Mutating a nanobody against a DUF2442 domain-containing protein

The starting design is a 115-residue nanobody that sits against loops and a helix of a DUF2442 domain-containing protein from Bacteroidota. Nothing here was measured: every structure and every change in binding is a model's prediction.

Target sequence: MGLIWITNAIYLEDYKIELAFNNNTKGVFDFENHLNQNIFLPLKDLEMFKKFKLNSWTVEWENGADFSPEFLLENLS

Starting binder sequence: QLQLVESGGGLVQAGGSMRLSCAASRNIDEFTVGWHRQAPGKQRELVAKIDDEDANYADSVKGRFTISRDNTKNTVYLQMNSLKVEDTAVYYCAAGGYYEIERYWGQGTQVTVSS

In silico complex, binder last:
Amino acid sequence: MGLIWITNAIYLEDYKIELAFNNNTKGVFDFENHLNQNIFLPLKDLEMFKKFKLNSWTVEWENGADFSPEFLLENLS
Amino acid sequence: QLQLVESGGGLVQAGGSMRLSCAASRNIDEFTVGWHRQAPGKQRELVAKIDDEDANYADSVKGRFTISRDNTKNTVYLQMNSLKVEDTAVYYCAAGGYYEIERYWGQGTQVTVSS
């Protein structure tokens, strides 16, 4: 399978971000239904959600939240 | 739940070597595990990552650092050779995977490289 990481992330609308991966896969991930637990709860505030940053590995937010890039890849819409 | 505990950090002279360990609270066979570091005033960066036996390294550490895993001990290692002052940082172990939406993080271990 090989190691997976996100190479590009573009905010689209609502809780949707277009993600590109090092294996040349690109798609949209809808985060809306994944924000209902502890560290992710603040991201339901759309202004905070939009402040994501792409590091060398995955998307992360100011409060330390991030997601497994492998999980994001397997669950693109 | 997965708990990760880093160890092996400390003070080392430039040019020296150090090995970090990341002990997991349970089996990590299905996890991809990585070492990240954060120097004061800088963003956290990926240093090395390993799944089965495939590894990837940041350019700044290629040839000097080696990541490995021992699944019988639920432990991932980072062997750091030819250390530079620029390698000074808190080093964090992190684990995630195809079935794990959340990434699990250790508390970090300080590595200080003195000239």

Numbering runs sequentially along each chain, not by an antibody scheme. The binder's CDR3 loop makes backbone hydrogen bonds with target Ser68 and Phe71, while its Arg103 forms a salt bridge with target Asp66. CDR2 covers the target's Leu3 to Trp5, CDR1 reaches target Glu70 through Thr32, and framework Leu46 rests on target Trp57. Each variant is made from, and compared with, the best design so far, called the baseline.

After A55V and R103N, the predicted affinity for the target is far lower. Binder Ala55 only grazes target Leu3, whereas Arg103 pairs with target Asp66 and lies against Trp57, Phe67 and Ser68. Asparagine has neither that reach nor that charge, making it the likelier cause, though the variant cannot be placed reliably on the target. The start remains the baseline.

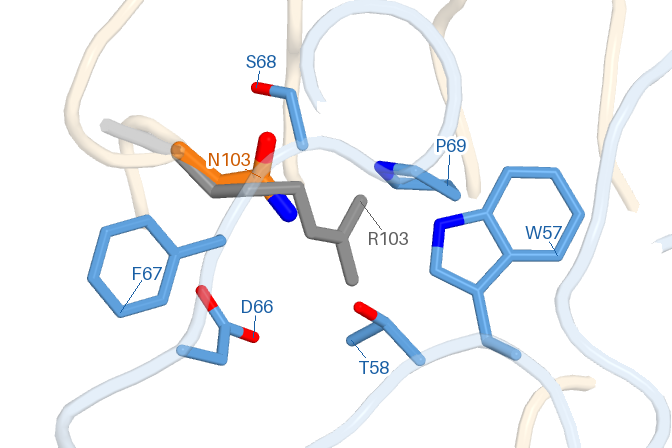
R103N laid onto the baseline pose, with the old side chain gray, the new one orange and target residues, including Trp57 and Asp66, blue. The close-ups each come from a single predicted structure, whose polar contacts are dashed; some don't hold up in repeat predictions, and the text doesn't count them.

The K49H and G96D form of the binder is predicted to grip the target far less tightly, and is dropped. In the baseline, Lys49 touches target Leu3 and Trp57 and hydrogen-bonds to the backbone of target Ile4, while Gly96 brushes target Ser68 and Glu70. No dependable pose emerges, but histidine may fall short of that backbone, and aspartate may repel Glu70.

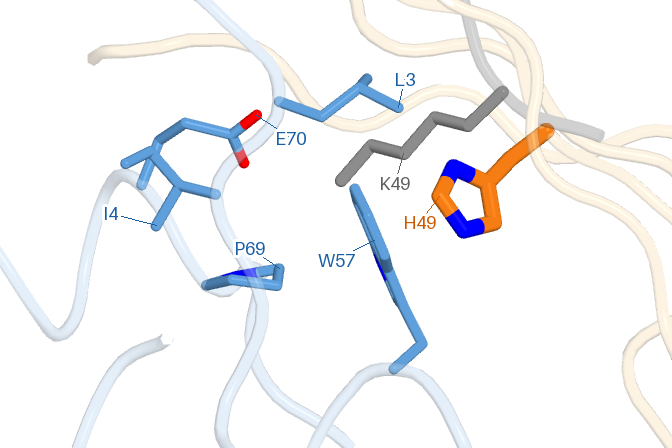
K49H beside target Leu3, Ile4 and Trp57.

Under N56L and I101V, interaction with the target is predicted to be disfavoured, so the baseline stands. Binder Asn56 rests on target Trp5, and Ile101 fits against target His34, Phe67 and Phe71 while bonding to Ser68 through its backbone. Valine, a carbon shorter, may fill this aromatic patch less well, although the new contacts are too uncertain to tell.

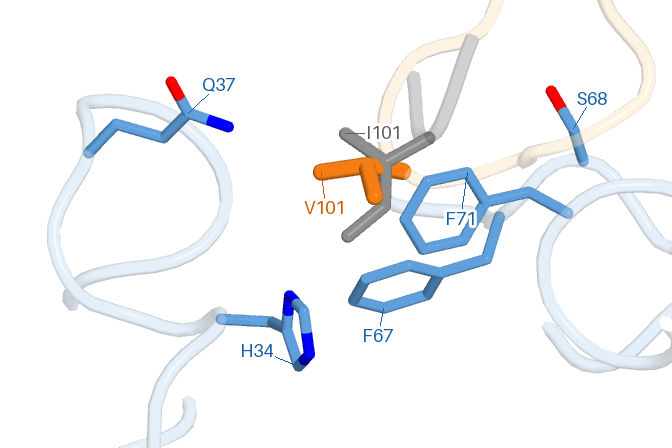
I101V laid onto the baseline pose, near target His34, Phe67 and Phe71.

With G97Q and Y99R, binding is expected to fall steeply, and neither is kept. Binder Gly97 shares a backbone hydrogen bond with target Phe71, which Tyr99 hardly touches. Where two backbones come this close, a long glutamine might not fit, but there is no trustworthy pose to check, and the arginine could also contribute.

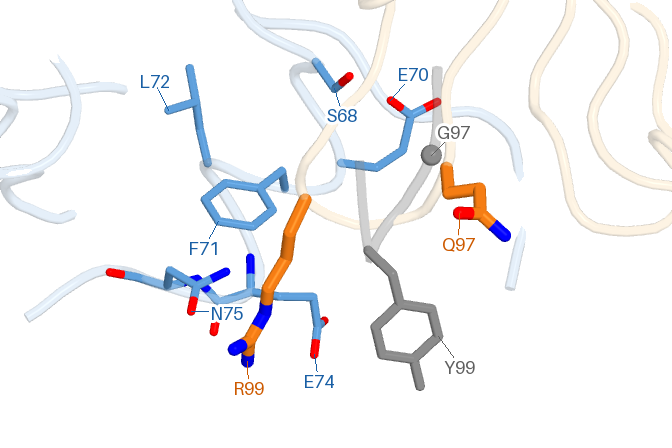
G97Q and Y99R laid onto the baseline pose, near target Ser68, Glu70 and Phe71.

After Y98R and R103Y, the computed affinity is about the same, leaving the baseline in place. Binder Arg98 keeps the tyrosine's contacts with target Glu70 and Glu74 and adds Met1. Binder Tyr103 gives up the salt bridge but lies on target Trp57, Ser68 and Pro69 and hydrogen-bonds to Glu70. Elsewhere, binder Trp105 meets Trp57 and Gly97 loses its bond to Phe71. Gains appear to offset losses, so the salt bridge is dispensable in this combination.

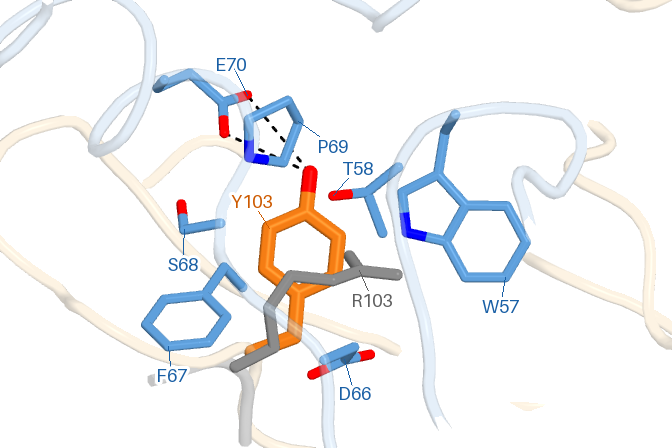
R103Y among target Trp57, Asp66, Pro69 and Glu70.

The N56L and I101P form is predicted to grip more tightly, and becomes the baseline. Binder Leu56 rests on target Trp5 as asparagine did. Pro101 lets go of target His34 but retains Phe67, Phe71 and the backbone bond to Ser68. Since N56L also accompanied I101V, proline is clearly preferred to valine here. The contacts do not explain the gain, as binder Lys49 also leaves Trp57 and Glu100 loses a bond to Ser68. Proline's ring restricts the backbone and may hold CDR3 in a suitable shape.

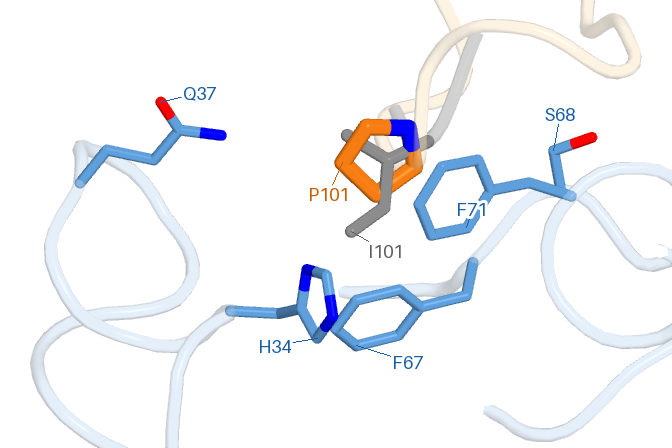
I101P beside target His34, Phe67, Ser68 and Phe71.

Under T32I and G96S, the modelled interaction is disfavoured, and the pair is set aside. Binder Ile32 touches target Leu3 and Glu70 but lacks the hydroxyl with which threonine bonded to Glu70. Ser96, like the glycine, only skims target Ser68. The backbone bonds from binder Gly97 to Phe71 and Pro101 to Ser68 also disappear, suggesting that added packing fails to repay lost hydrogen bonds.

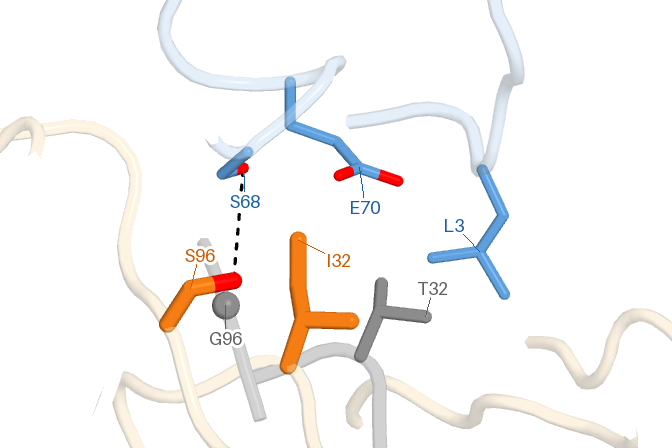
T32I and G96S near target Leu3, Ser68 and Glu70.

Once G97T and P101F are introduced, binding is expected to drop far below the baseline, which stays. Binder Gly97 and Pro101 both hold the target at Ser68 and Phe71. Enlarging both may crowd this stretch, and removing proline may loosen the loop, but the model finds no convincing placement to show either effect.

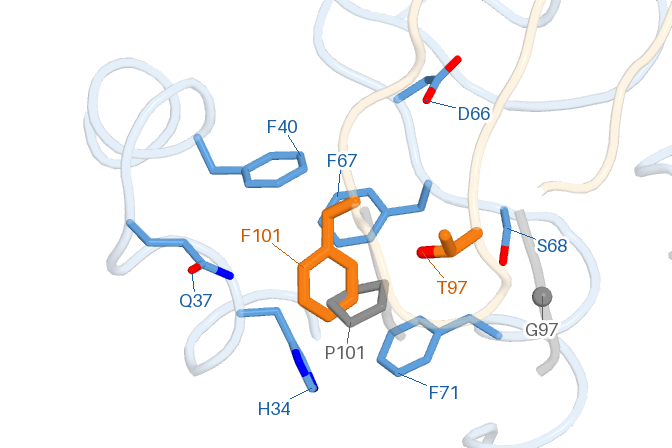
G97T and P101F with target Phe40, Phe67, Ser68 and Phe71.

After D54L and R103F, predicted affinity is lower, so neither carries forward. Binder position 54 touches target Leu3 either way. Phe103 still lies against target Trp57 and Asp66 but cannot form a salt bridge, nor the hydrogen bond that tyrosine made to Glu70. That missing polar link may explain the decline, even though binder Trp105 gains a hydrogen bond to Asp66.

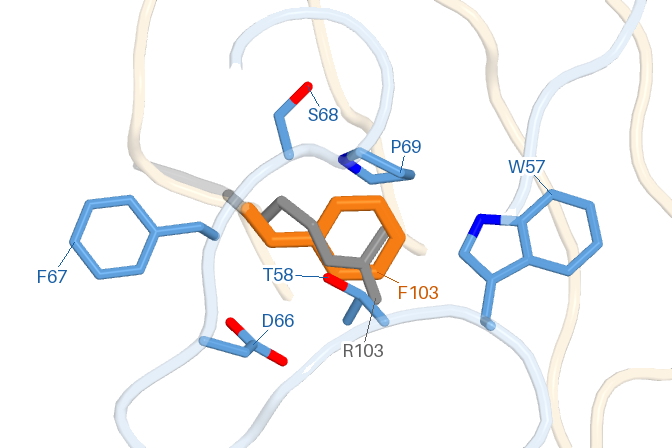
R103F among target Trp57, Asp66, Ser68 and Pro69.

The I50L and Y98H form holds the target less tightly in the prediction, and is discarded. Binder position 50 remains at the fringe of target Leu3. His98 preserves the contacts with target Glu70 and Glu74, and even hydrogen-bonds to the latter. However, binder Asp51 now sits near Glu70, and repulsion between these acids may outweigh the new bond.

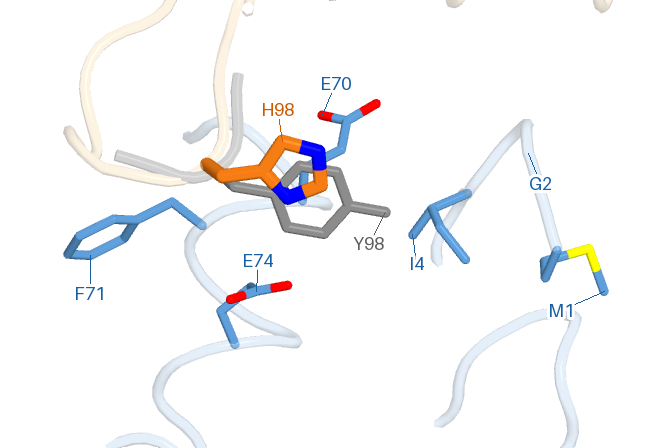
Y98H beside target Met1, Glu70 and Glu74.

Under T32L and P101E, interaction is predicted to be strongly disfavoured, and the baseline holds. Leucine cannot replace binder Thr32's hydrogen bond to target Glu70, and glutamate brings a charge to where Pro101 meets the nonpolar rings of target Phe67 and Phe71. Either could be costly, and the pose is too doubtful to say more.

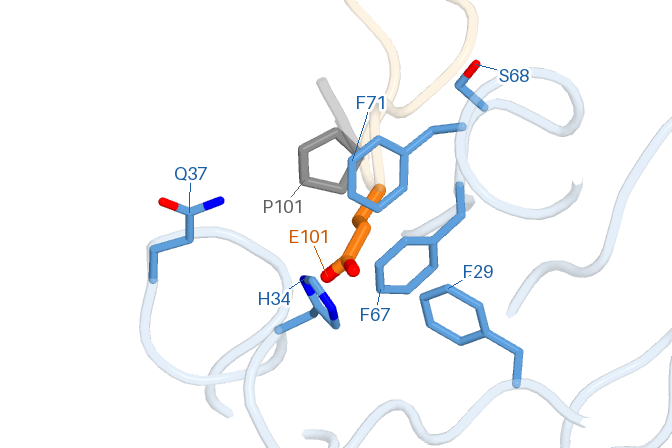
P101E laid onto the baseline pose, near target His34, Phe67 and Phe71.

With E102Q alone, binding is expected to increase, and this variant becomes the baseline. Binder Glu102 leans on target Phe40, whereas glutamine scarcely reaches it, so closer packing is not the explanation. Removing a negative charge may help beside a hydrophobic ring, on a target surface that already carries several acids.

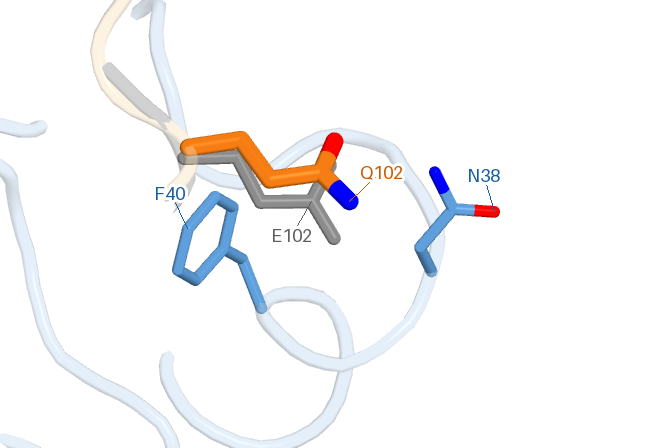
E102Q beside target Asn38 and Phe40.

After T32N and R103W, computed affinity is far lower, and both are left behind. They replace binder Thr32 and Arg103, the polar partners of target Glu70 and Asp66. Asparagine may miss the threonine's geometry and tryptophan may be too bulky, though no reliable structure supports either idea.

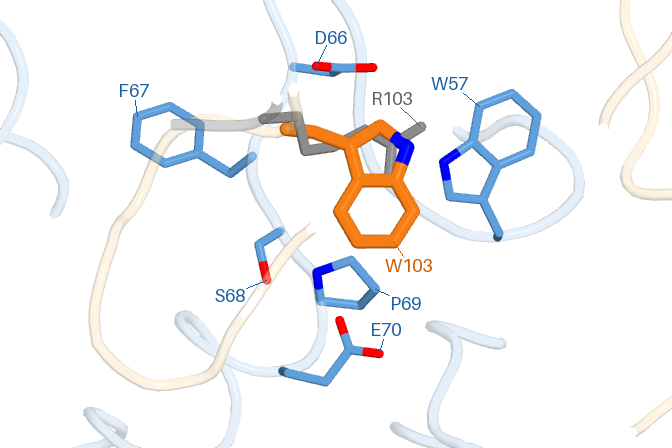
R103W near target Trp57, Asp66 and Glu70.

The G96S and G97S form is predicted to grip more tightly, and takes over as the baseline. Where glycine made little contact, binder Ser96 now presses on target Ser68 and hydrogen-bonds to Glu70. Ser97 preserves the backbone bonds to target Ser68 and Phe71. The new bond is a plausible reason, but neither serine is tested alone, and G96S made no such bond alongside T32I, so its surroundings seem to matter.

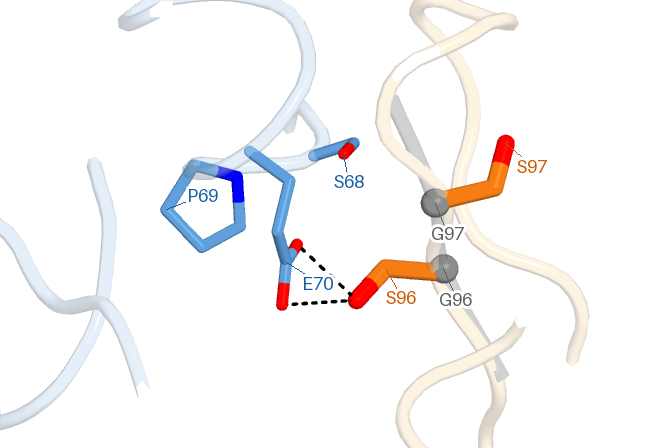
G96S and G97S beside target Ser68, Pro69 and Glu70.

Under S97T and Y99F, the modelled interaction is essentially unaffected, and the baseline is retained. Binder Thr97 keeps the bond to target Ser68 but loses that to Phe71, which position 99 still only brushes. New contacts from binder Thr32 and Lys49 to target Trp57 may compensate. Threonine's tolerance here hints that P101F was the larger problem when paired with G97T.

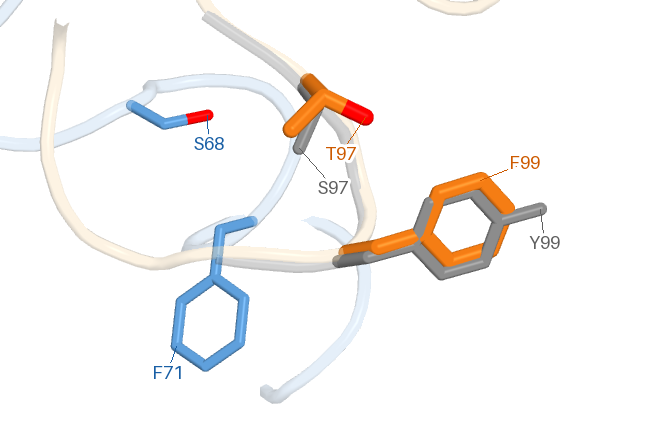
S97T and Y99F near target Ser68 and Phe71.

With D51F, binding is expected to stay about level, and the mutation is not adopted. Binder Asp51 lies against target Leu3, while phenylalanine only grazes Met1 and Leu3. The larger hydrophobic side chain apparently finds little to bury itself against.

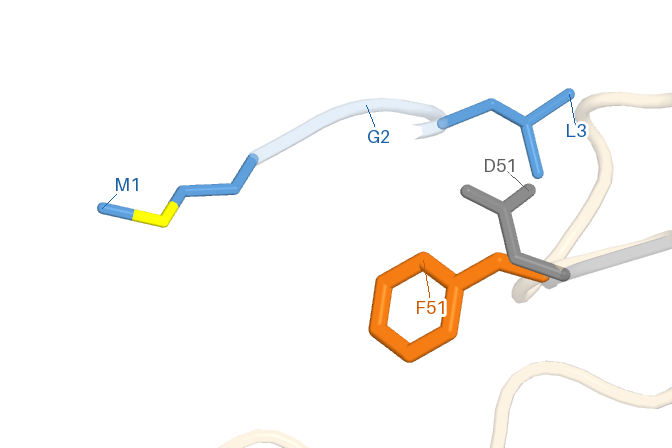
D51F beside target Met1, Gly2 and Leu3.

The best design overall carries N56L, G96S, G97S, I101P and E102Q. It is predicted to bind far better than the start, with moderate confidence in the modelled interface.

Its sequence is: QLQLVESGGGLVQAGGSMRLSCAASRNIDEFTVGWHRQAPGKQRELVAKIDDEDALYADSVKGRFTISRDNTKNTVYLQMNSLKVEDTAVYYCAASSYYEPQRYWGQGTQVTVSS

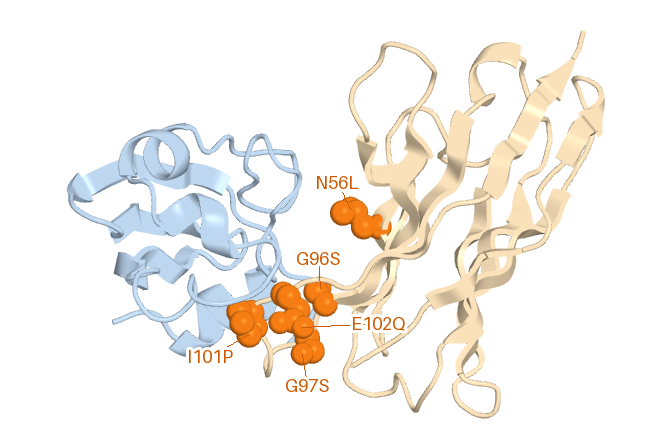
The whole final complex, with the target pale blue, the binder pale orange and side chains that differ from the start as orange spheres.

The predictions favour a binder whose CDR3 backbone hydrogen-bonds to target Ser68 and Phe71. That goes with small serines at binder positions 96 and 97, proline at 101 against target Phe67 and Phe71, and neutral glutamine rather than glutamate at 102. The target's acids suit polar partners: binder Thr32 and Ser96 for Glu70, and Arg103 for Asp66, although tyrosine at 103 is tolerated together with Arg98. Around this core, binder Tyr98 covers target Glu70 and Glu74, Lys49 and Leu56 hold the target's Leu3 to Trp5, and framework His36 and Leu46 meet target Trp57.

The predictions argue against placing acids near target Glu70 or its aromatic patch, removing the hydroxyl at binder position 32, putting a long side chain at 97 or a bulky one at 101, and leaving 103 without a polar link. Most of these cautions come from paired mutations, so they are less certain for any single position.